# Fitting a Small Protein to an Rrf2 Family Regulator

The target is an Rrf2 family transcriptional regulator from an unclassified member of the Elusimicrobiota, and the sequence used here may be just one domain of it. Proteins of this family are bacterial regulators that bind DNA.

Target sequence: MFSLTTKSKYGVDAVLDLARHYGKGLVQIKGIADRHGIPAQYLVQIMNRLTRAGLVRAFRGKQGGFSLAHDPRETSFLAVLEALEGPMELAMGRSEEDAVKDMFDRVEAAARKVLDIPLSEVLARQDQRAGALAFQI

The site is mostly helical. The target's I29, K30, A40, Q41, V44, Q45, M47, N48, R49, T51 and R52 sit in helices, A58 and F66 in strands, and Q28, R60, G61 and K62 in loops. It offers a greasy patch, with I29, V44 and F66 prominent, beside polar side chains and several positive charges.

The binder is a 90-residue minibinder.

Starting binder sequence: GPYRWRSIRELKEALLRAMTEYLMNPGDPEAYRSMQEVEEAARRYLREHAARPEVREELPSLLEFLPDGSGFLSEEYEEMAELVEEALAA

The predicted pose of the binder on its target:
């Protein structure tokens, strides 16, 4: 069954936080940790991985911090997930002629279609749900 | 020096603690100095122990753990990565 690891959940929170701050100055790791309740050592490892993947940039010094490497409108949510979890490969180890492989390939393709959207769209959907929840309350 | 590690796991934990302290306290010269000291001790550990079979087995995981030269960390990690690569090639 498919589920995100704890690292991926924290990584998604961190990346979306950076996306919300894109173009508004650098974000410090303490700020992300505090806003999202992420243990600092997990966040450091997540940020290192995202930086190595080219999805995040880091800047040294007292006024340093982190930013998303590219505009959220140009950054794929699927690319973030794959940087955190590795490539989606549901049919690994099965041949091209295997009917079971075909079924898993179809599931993978559908999942990629859903997840391969810009971070800006993920943020917009978050805002829509937050608005709907606030309206109910 | 003051760092005595029995394994690559302990070395990685020390590096992680030092990186965390530095990144949580940007601009603090003591946090930066402490990170440099841990990195230098880690390079010394690798020079002394990387040929040992139990250490050598863990070197690929250490290499993957280290920031590359395009990242947010100092060029000192680049030198440690080079030491790891040399040990693996031997």
């Amino acid at each position: 069954m498919f589920s995100l690891t704890t690292k991926s959940k924290y990584g998604v929170d961190a990346v979306l936080d950076l996306a919300r701050h894109y173009g508004k100055g650098l974000v410090q790791i303490k700020g992300i940790a505090d806003r999202h309740g992420i243990p600092a050592q997990y966040l450091v490892q997540i940020m290192n991985r995202l930086t190595r993947a080219g999805l995040v940039r880091a800047f040294r010094g007292k006024q340093g911090g982190f930013s998303l490497a590219h505009d959220p409108r140009e950054t794929s949510f699927l690319a973030v997930l794959e940087a955190l979890e590795g490539p989606m490969e549901l049919a690994m180890g099965r041949s091209e002629e295997d009917a079971v492989k075909d079924m898993f390939d179809r599931v993978e393709a559908a999942a990629r279609k859903v997840l391969d959207i810009p971070l800006s769209e993920v943020l917009a959907r978050q805002d829509q749900r937050a608005g709907a929840l606030a309206f109910q309350i | 020096g003051p760092y005595r590690w029995r394994s690559i796991r302990e070395l990685k934990e020390a590096l992680l603690r030092a990186m965390t302290e530095y990144l949580m306290n940007p601009g603090d010269p003591e946090a930066y100095r402490s990170m440099q000291e841990v990195e230098e001790a880690a390079r010394r550990y690798l020079r002394e122990h990387a040929a040992r079979p139990e250490v050598r087995e863990e070197l690929p995981s250490l290499l993957e753990f280290l920031p590359d030269g395009s990242g947010f960390l100092s060029e000192e990690y680049e030198e440690m990565a080079e030491l790891v690569e040399e040990a693996l090639a031997a």

Two of its helices do most of the work. In helix 1, L16, T20, L23 and M24 lie against the target's I29, K30, A40, Q41, V44 and Q45. In helix 3, P67 and F72 contact N48, with F72 also reaching A58 and F66, while D68 rests on R52. The backbones of F65 and L66 hydrogen bond to N48 and R52.

Everything below, poses and binding effects alike, was computed; nothing was measured. Each mutant is compared with the baseline, meaning the best design up to that point.

## R17K + L23F + L66A

In the R17K + L23F + L66A variant, the predicted interaction with the target was weakened. In helix 1, L23 had packed against the target's I29 and V44; F23 kept I29 but swapped V44 for F66. K17 grazed Q41 just as R17 had. In helix 3, the backbone hydrogen bond from L66 to R52 disappeared with A66, and D68 let go of R52 too. The lost hold on R52 may have mattered, but the three substitutions can't be separated. The baseline stayed as it was.

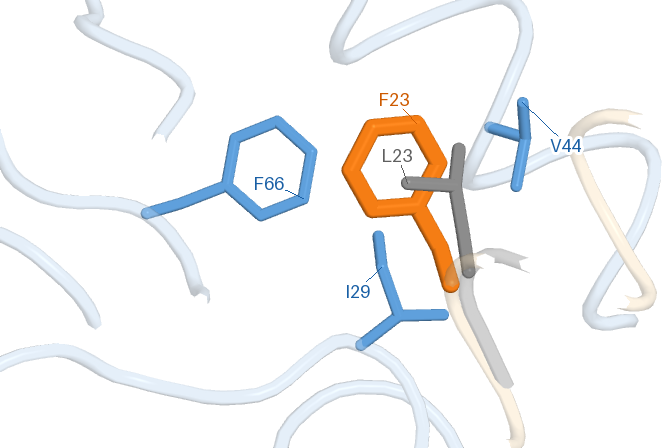
Close-up of L23F with the target's I29, V44 and F66; the old side chain is gray, the new one orange and the target's residues blue. Each close-up shows one of several predicted models, with close polar atoms joined by dashes; some don't hold up in repeat predictions, and the text doesn't count them.

## T20S + E39L + P67R

Binder with T20S + E39L + P67R: a far weaker predicted hit than the baseline. The model could not settle on a placement for this mutant, so there are no new contacts to read. Before the change, T20 in helix 1 packed against the target's A40, Q41 and V44, and P67 in helix 3 sat on N48. E39, in helix 2, had no lasting contact. R67 would bring positive charge to a site already rich in it, a plausible handicap, though not one this combination can isolate. The baseline was kept.

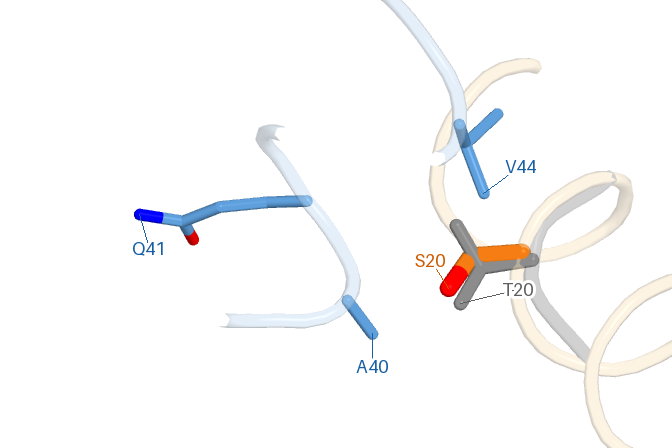
Close-up of T20S with the target's A40, Q41 and V44.

## G27Q

Model output for G27Q: improved predicted binding to the target. Residue 27 lies in the loop after helix 1, where both the old glycine and the new glutamine only brushed the target's K62. The contacts therefore don't explain the gain. As the only substitution, G27Q does own the result, and Q27 was carried into the new baseline.

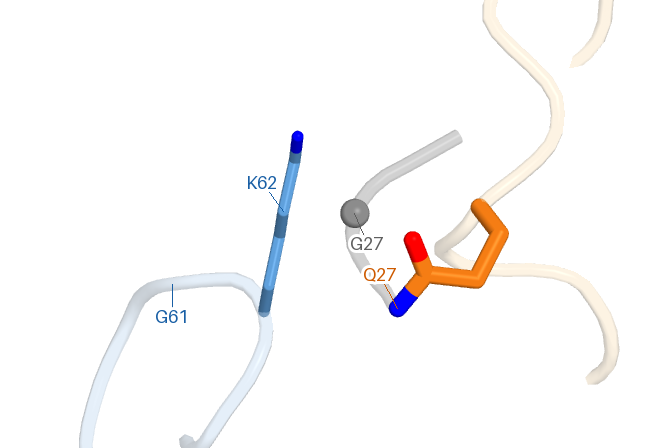
Close-up of G27Q with the target's G61 and K62.

## M19Q + Q27G + G71A

In the M19Q + Q27G + G71A variant, the interaction with the target was weakened, according to the model. There were gains: Q19 in helix 1 formed a hydrogen bond to the target's N48, where M19 had only skimmed V44, and A71 in helix 3 packed against F59. E39 also formed a salt bridge with R60. But F72 lost its packing on N48 and F66, and E75 lost its own salt bridge with R60. Giving up an aromatic side chain's hold on the greasy F66 is a likely cost, though the blame can't be assigned to one substitution. The baseline, with Q27, remained.

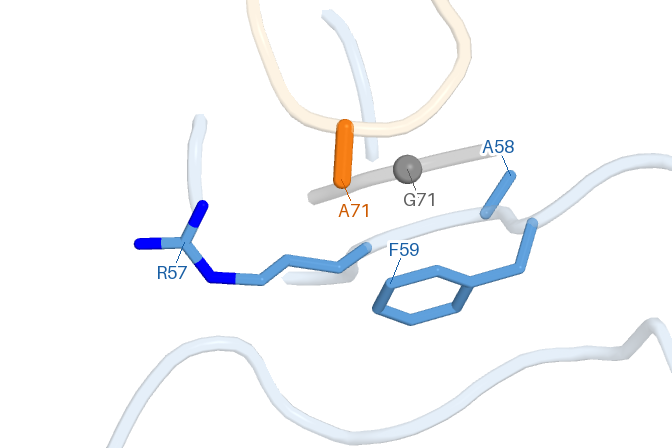
Close-up of G71A, the old binder laid onto the new pose, with the target's R57, A58 and F59.

## L16M + L23A + Q27H + E76I

Binder with L16M + L23A + Q27H + E76I: a much weaker hit than the baseline, by prediction. No trustworthy pose emerged. In the baseline, L16 packed against the target's Q41, V44 and Q45, L23 covered V44, and E76 in helix 4 formed a salt bridge with R60. Q27 just touched K62. Alanine is much smaller than leucine and isoleucine carries no charge, so both greasy cover and a charge pair were probably at risk. Which loss weighed most is unknown, and the baseline did not change.

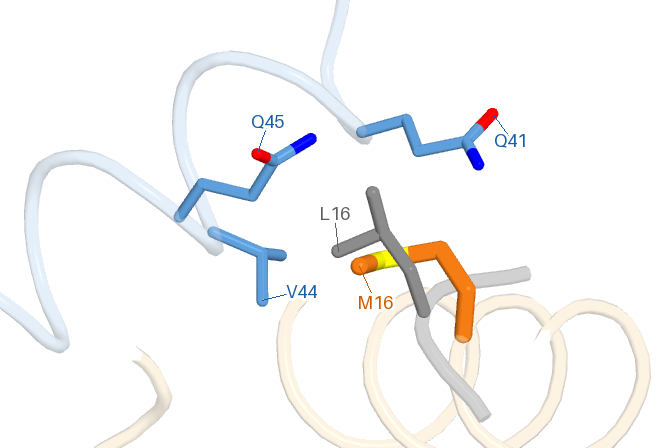
Close-up of L16M with the target's Q41, V44 and Q45.

## P2R + A14S + Q27G + E76Q

Model output for P2R + A14S + Q27G + E76Q: impaired predicted binding to the target. Residues 2 and 14 had no lasting target contact before or after. G27 gave up the light touch on the target's K62. The clearest change was at 76, where glutamate's salt bridge with R60 vanished; glutamine is neutral and cannot replace it. S74 picked up a hydrogen bond to R60, perhaps only partial compensation. The earlier baseline carried on.

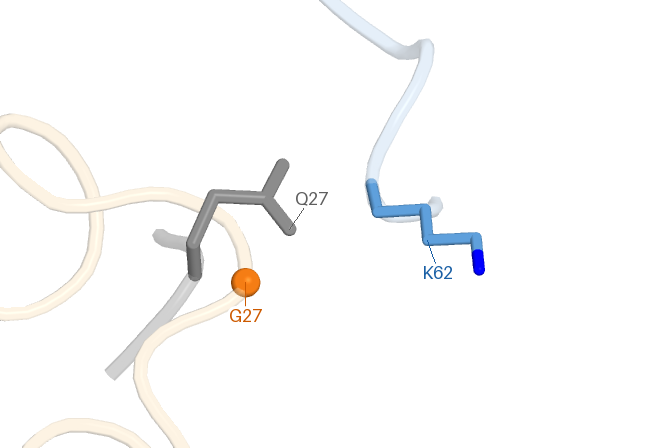
Close-up of Q27G with the target's K62.

## F65D + P67E + S70A

In the F65D + P67E + S70A variant, the predicted interaction with the target was severely weakened. All three positions are in helix 3. E67 did something attractive, forming a salt bridge with the target's R52 as well as a backbone hydrogen bond to it, where P67 had only grazed N48. Meanwhile the backbone hydrogen bonds from residue 65 to N48 and from L66 to R52 were lost, along with E75's salt bridge to R60. A70 dropped the faint touches S70 had made on T51 and A58. The new charge pair apparently did not make up for the rest. The baseline held.

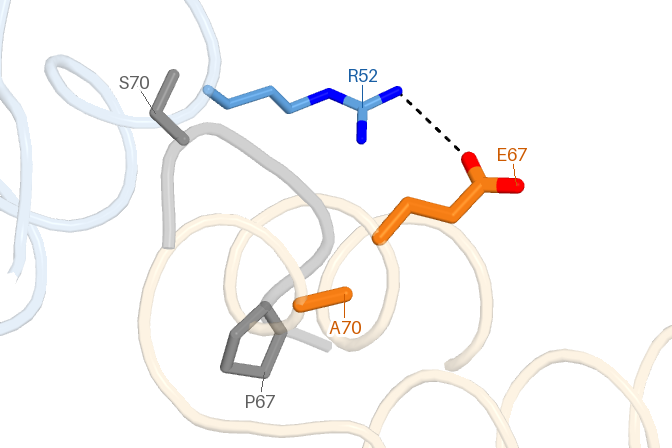
Close-up of P67E and S70A, the old binder laid onto the new pose, with the target's R52.

## T20Q + M24N + Q27G + E39L

Binder with T20Q + M24N + Q27G + E39L: a far weaker hit than the baseline, as modelled. Again the placement was unreliable. T20 had packed against the target's A40, Q41 and V44, and M24 against K30 and A40, both from helix 1. Q27 offered only a slight touch on K62, and E39 nothing steady. Asparagine is shorter and more polar than methionine, so it probably suits the surface around A40 less well, but the four substitutions came together. None was kept.

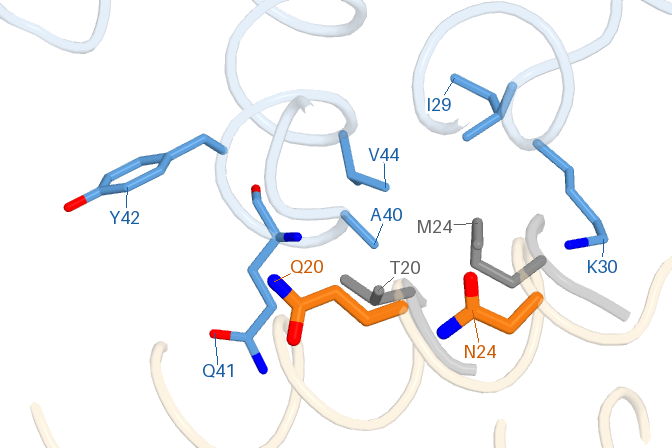
Close-up of T20Q and M24N, the variant laid onto the earlier design's pose, with the target's I29, K30, A40, Q41, Y42 and V44.

## M19Q + V55S + P67E + G69A

Model output for M19Q + V55S + P67E + G69A: improved predicted binding to the target. In helix 1, Q19 packed against the target's V44 and hydrogen bonded to N48, where M19 had made only light contact with V44. In helix 3, E67 packed on R52 and formed a salt bridge with it, and E64 formed another with R49. A69 lightly touched N48 instead of T51, while residue 55 had no steady contact either way.

The backbone hydrogen bonds from F65 and L66 were lost, and D68 moved from R52 to N48. Pairing acidic side chains with the target's arginines is a reasonable explanation, though credit belongs to the set. All four substitutions joined Q27 in the new baseline.

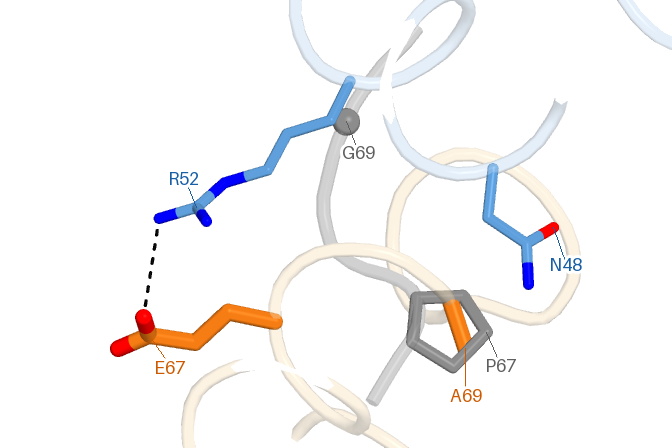
Close-up of P67E and G69A, the old binder laid onto the new pose, with the target's N48 and R52.

## Q19R + Q27G + A69G

In the Q19R + Q27G + A69G variant, the interaction with the target was greatly weakened, the model predicted, and no dependable pose came out. The baseline's Q19 had packed on the target's V44 and hydrogen bonded to N48; Q27 and A69 had made only slight contacts, with K62 and N48. Arginine adds positive charge near a site that already has plenty, which may be part of the trouble. The other two changes can't be ruled out, and the baseline stood.

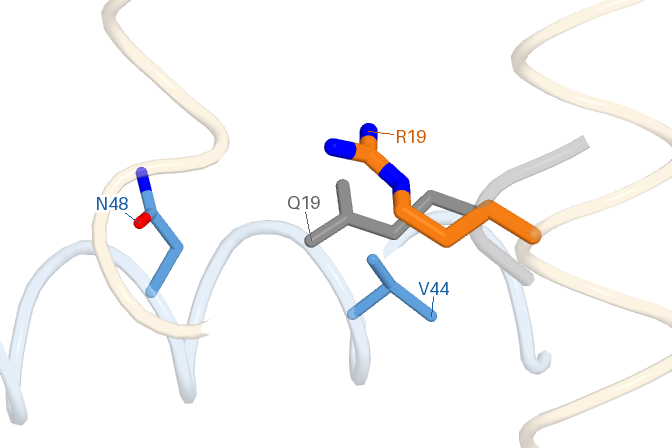
Close-up of Q19R with the target's V44 and N48.

## Q27G + G71A + F72V

Binder with Q27G + G71A + F72V: a stronger predicted hit than the baseline. In helix 3, F72 had packed against the target's A58 and R60. The smaller V72 packed against N48, T51, A58 and F66, and its backbone hydrogen bonded to R60. A71 went from grazing T51 to packing on both T51 and R52. G27 still just touched K62. Valine's compact, greasy side chain seems to suit this patch, but the three substitutions share the credit. All were carried forward, returning position 27 to glycine.

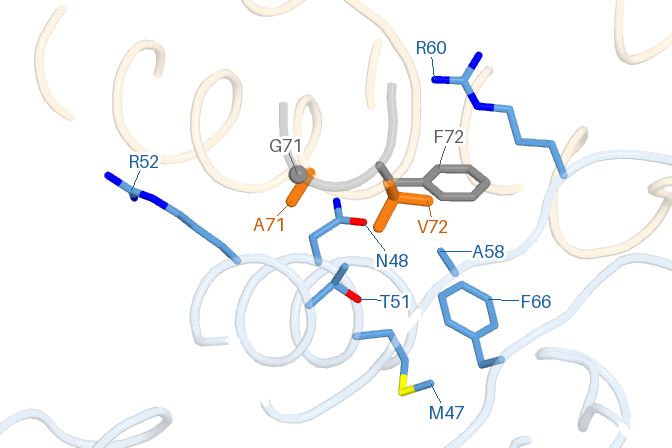
Close-up of F72V and G71A with the target's M47, N48, T51, R52, A58, R60 and F66.

## R17K

Model output for R17K: essentially unaltered predicted binding to the target. Near the start of helix 1, both arginine and lysine made only marginal contact with the target's Q41. Both are long and positively charged, so a near tie is unsurprising. The baseline kept R17.

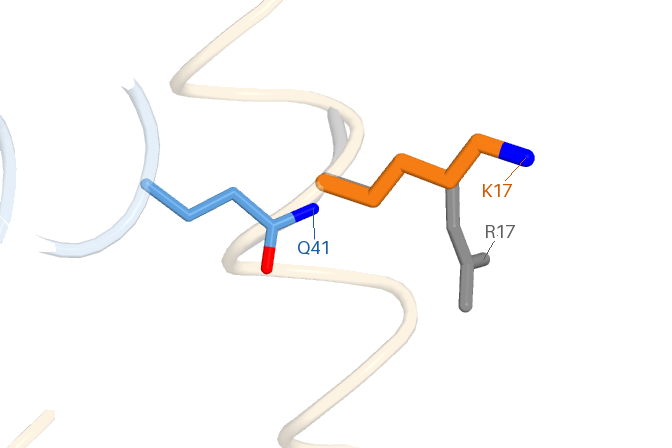
Close-up of R17K with the target's Q41.

## L16I + E67D + A69G + A71L

In the L16I + E67D + A69G + A71L variant, the interaction with the target was predicted to be much weaker, and the binder shifted on the surface. I16 kept the target's Q41 but lost V44 and Q45. D67 hydrogen bonded to R52 through its backbone, without the salt bridge E67 had made; aspartate's shorter side chain may be why. L71 still packed on T51 and R52 and added a backbone hydrogen bond to N48, while G69 lightly touched V44. Elsewhere, T20 lost A40 and V44, and M24 lost I29. With so much moving at once, no single culprit stands out. The baseline was retained.

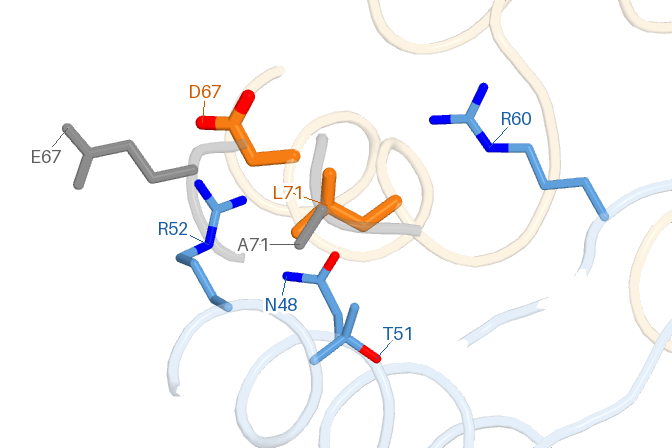
Close-up of A71L and E67D with the target's N48, T51, R52 and R60.

## T20P

Binder with T20P: a far weaker hit than the baseline, by the model's estimate. T20 sits in helix 1, packed against the target's A40, Q41 and V44. With proline there, the model found no pose worth trusting. Proline tends to disrupt helices, so the damage may be to the binder's shape as much as to the contact itself. This was a lone substitution, so the predicted loss is its own. T20 stayed.

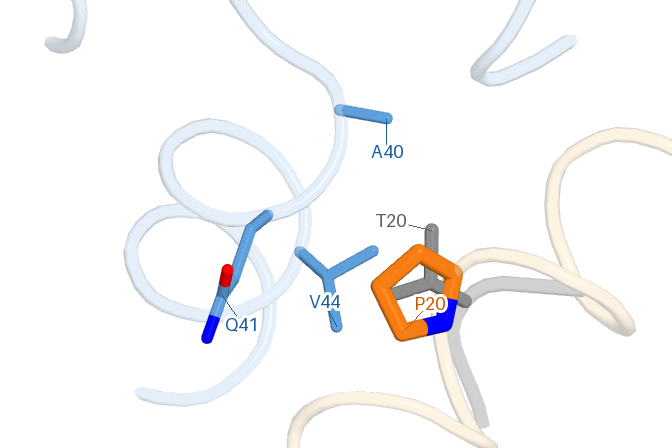
Close-up of T20P with the target's A40, Q41 and V44.

## M24E

Model output for M24E: severely impaired predicted binding to the target. M24, in helix 1, had packed against the target's I29, K30 and A40. E24 formed a salt bridge with K30, but the binder shifted: L16 lost its packing on V44 and Q45, and Q19 lost V44. New contacts from P26 to Q28 and K30, and from the backbone of G27 to that of K62, did not offset this. A charged side chain is probably a poor replacement for a greasy one beside I29 and A40. M24 remained in the baseline.

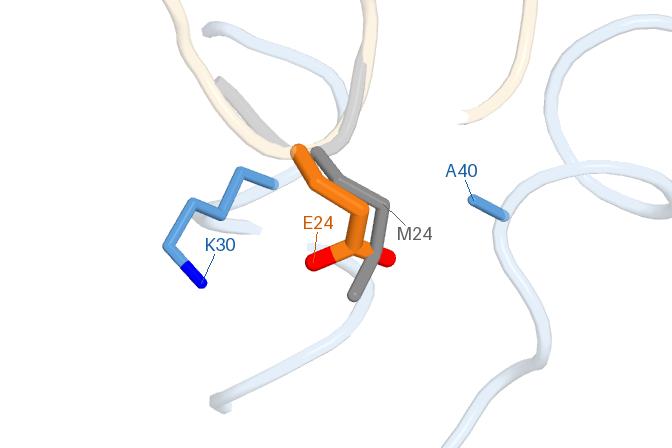
Close-up of M24E, the old binder laid onto the new pose, with the target's K30 and A40.

## A69E

In the A69E variant, the interaction with the target was strongly weakened in the prediction. A69, in helix 3, had only grazed the target's N48, whereas E69 hydrogen bonded to it. In exchange, V72 lost its packing on F66. Glutamate is larger than alanine as well as charged, and its bulk may have disturbed the neighboring greasy contact. Alanine stayed at 69.

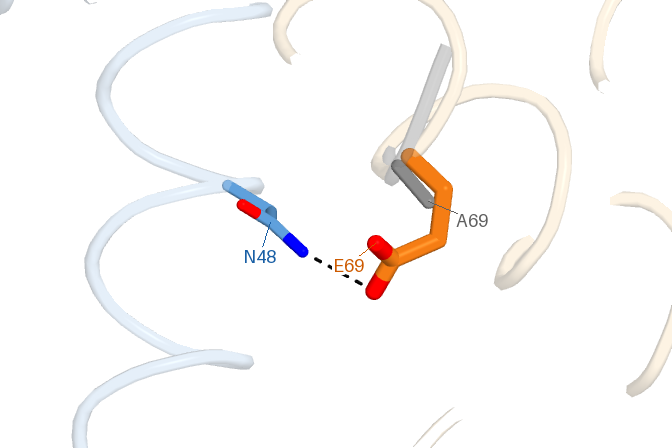
Close-up of A69E with the target's N48.

## L16Y + L23N + E67D + A69S

Binder with L16Y + L23N + E67D + A69S: a much weaker predicted hit than the baseline, with no reliable pose. The baseline had L16 on the target's Q41, V44 and Q45, L23 on V44 and F66, E67 in a salt bridge with R52, and A69 lightly touching N48. Polar asparagine is an unlikely partner for V44 and F66, but it was one change among four. The baseline came through unchanged.

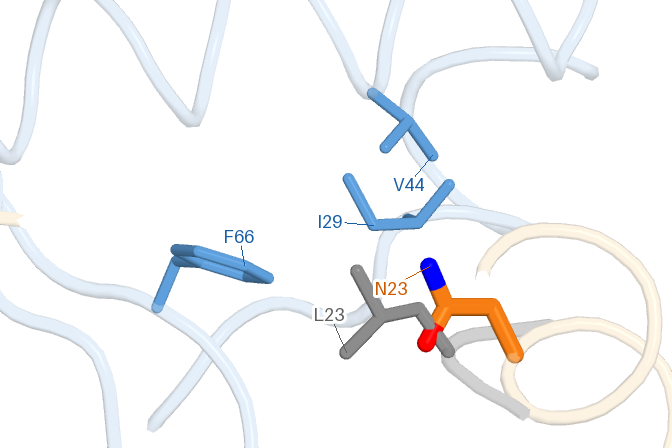
Close-up of L23N, the variant laid onto the earlier design's pose, with the target's I29, V44 and F66.

## The final design

The best design overall was the one that emerged from Q27G + G71A + F72V. Relative to the start it carries M19Q, V55S, P67E, G69A, G71A and F72V, and it was predicted to bind far better.

Final binder sequence: GPYRWRSIRELKEALLRAQTEYLMNPGDPEAYRSMQEVEEAARRYLREHAARPESREELPSLLEFLEDASAVLSEEYEEMAELVEEALAA

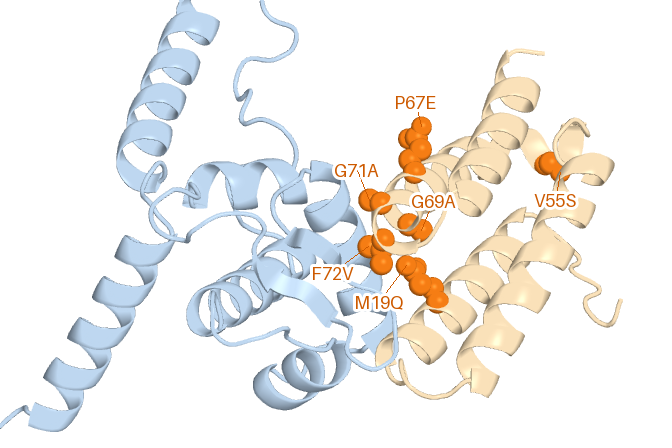
The whole final complex, with the target pale blue, the binder pale orange and the side chains that differ from the start shown as orange spheres.

## What this target wants from a binder

The predictions favor a greasy helix 1 with a few polar touches. Leucine at 16 and 23 covers the target's V44, with L23 also reaching F66. Every replacement tried at either position came in a losing combination, so the preference is consistent but not isolated. M24 belongs beside I29, K30 and A40, and glutamate there failed on its own. T20 suits A40, Q41 and V44; proline failed alone, while serine and glutamine failed in company. Glutamine at 19 can reach N48, though it appeared in both a losing and a winning set.

Helix 3 seems to want acids facing the arginines: E64 toward R49, E67 toward R52, and D68 toward both. Glutamate at 67 also featured in one poor combination, and both sets with aspartate there fared badly. Small residues look best at 69 and 71. Glutamate at 69 was harmful alone, and leucine at 71 lost as part of a group. Valine at 72 fits among N48, T51, A58 and F66, although it was tried only alongside other changes.

Some positions give less guidance. R17 and lysine are nearly interchangeable. At 27, glutamine helped the starting design, yet glycine returned in the final one, so the best choice may depend on its surroundings. The main things to avoid are charge in place of M24, proline within helix 1, and bulk at 69.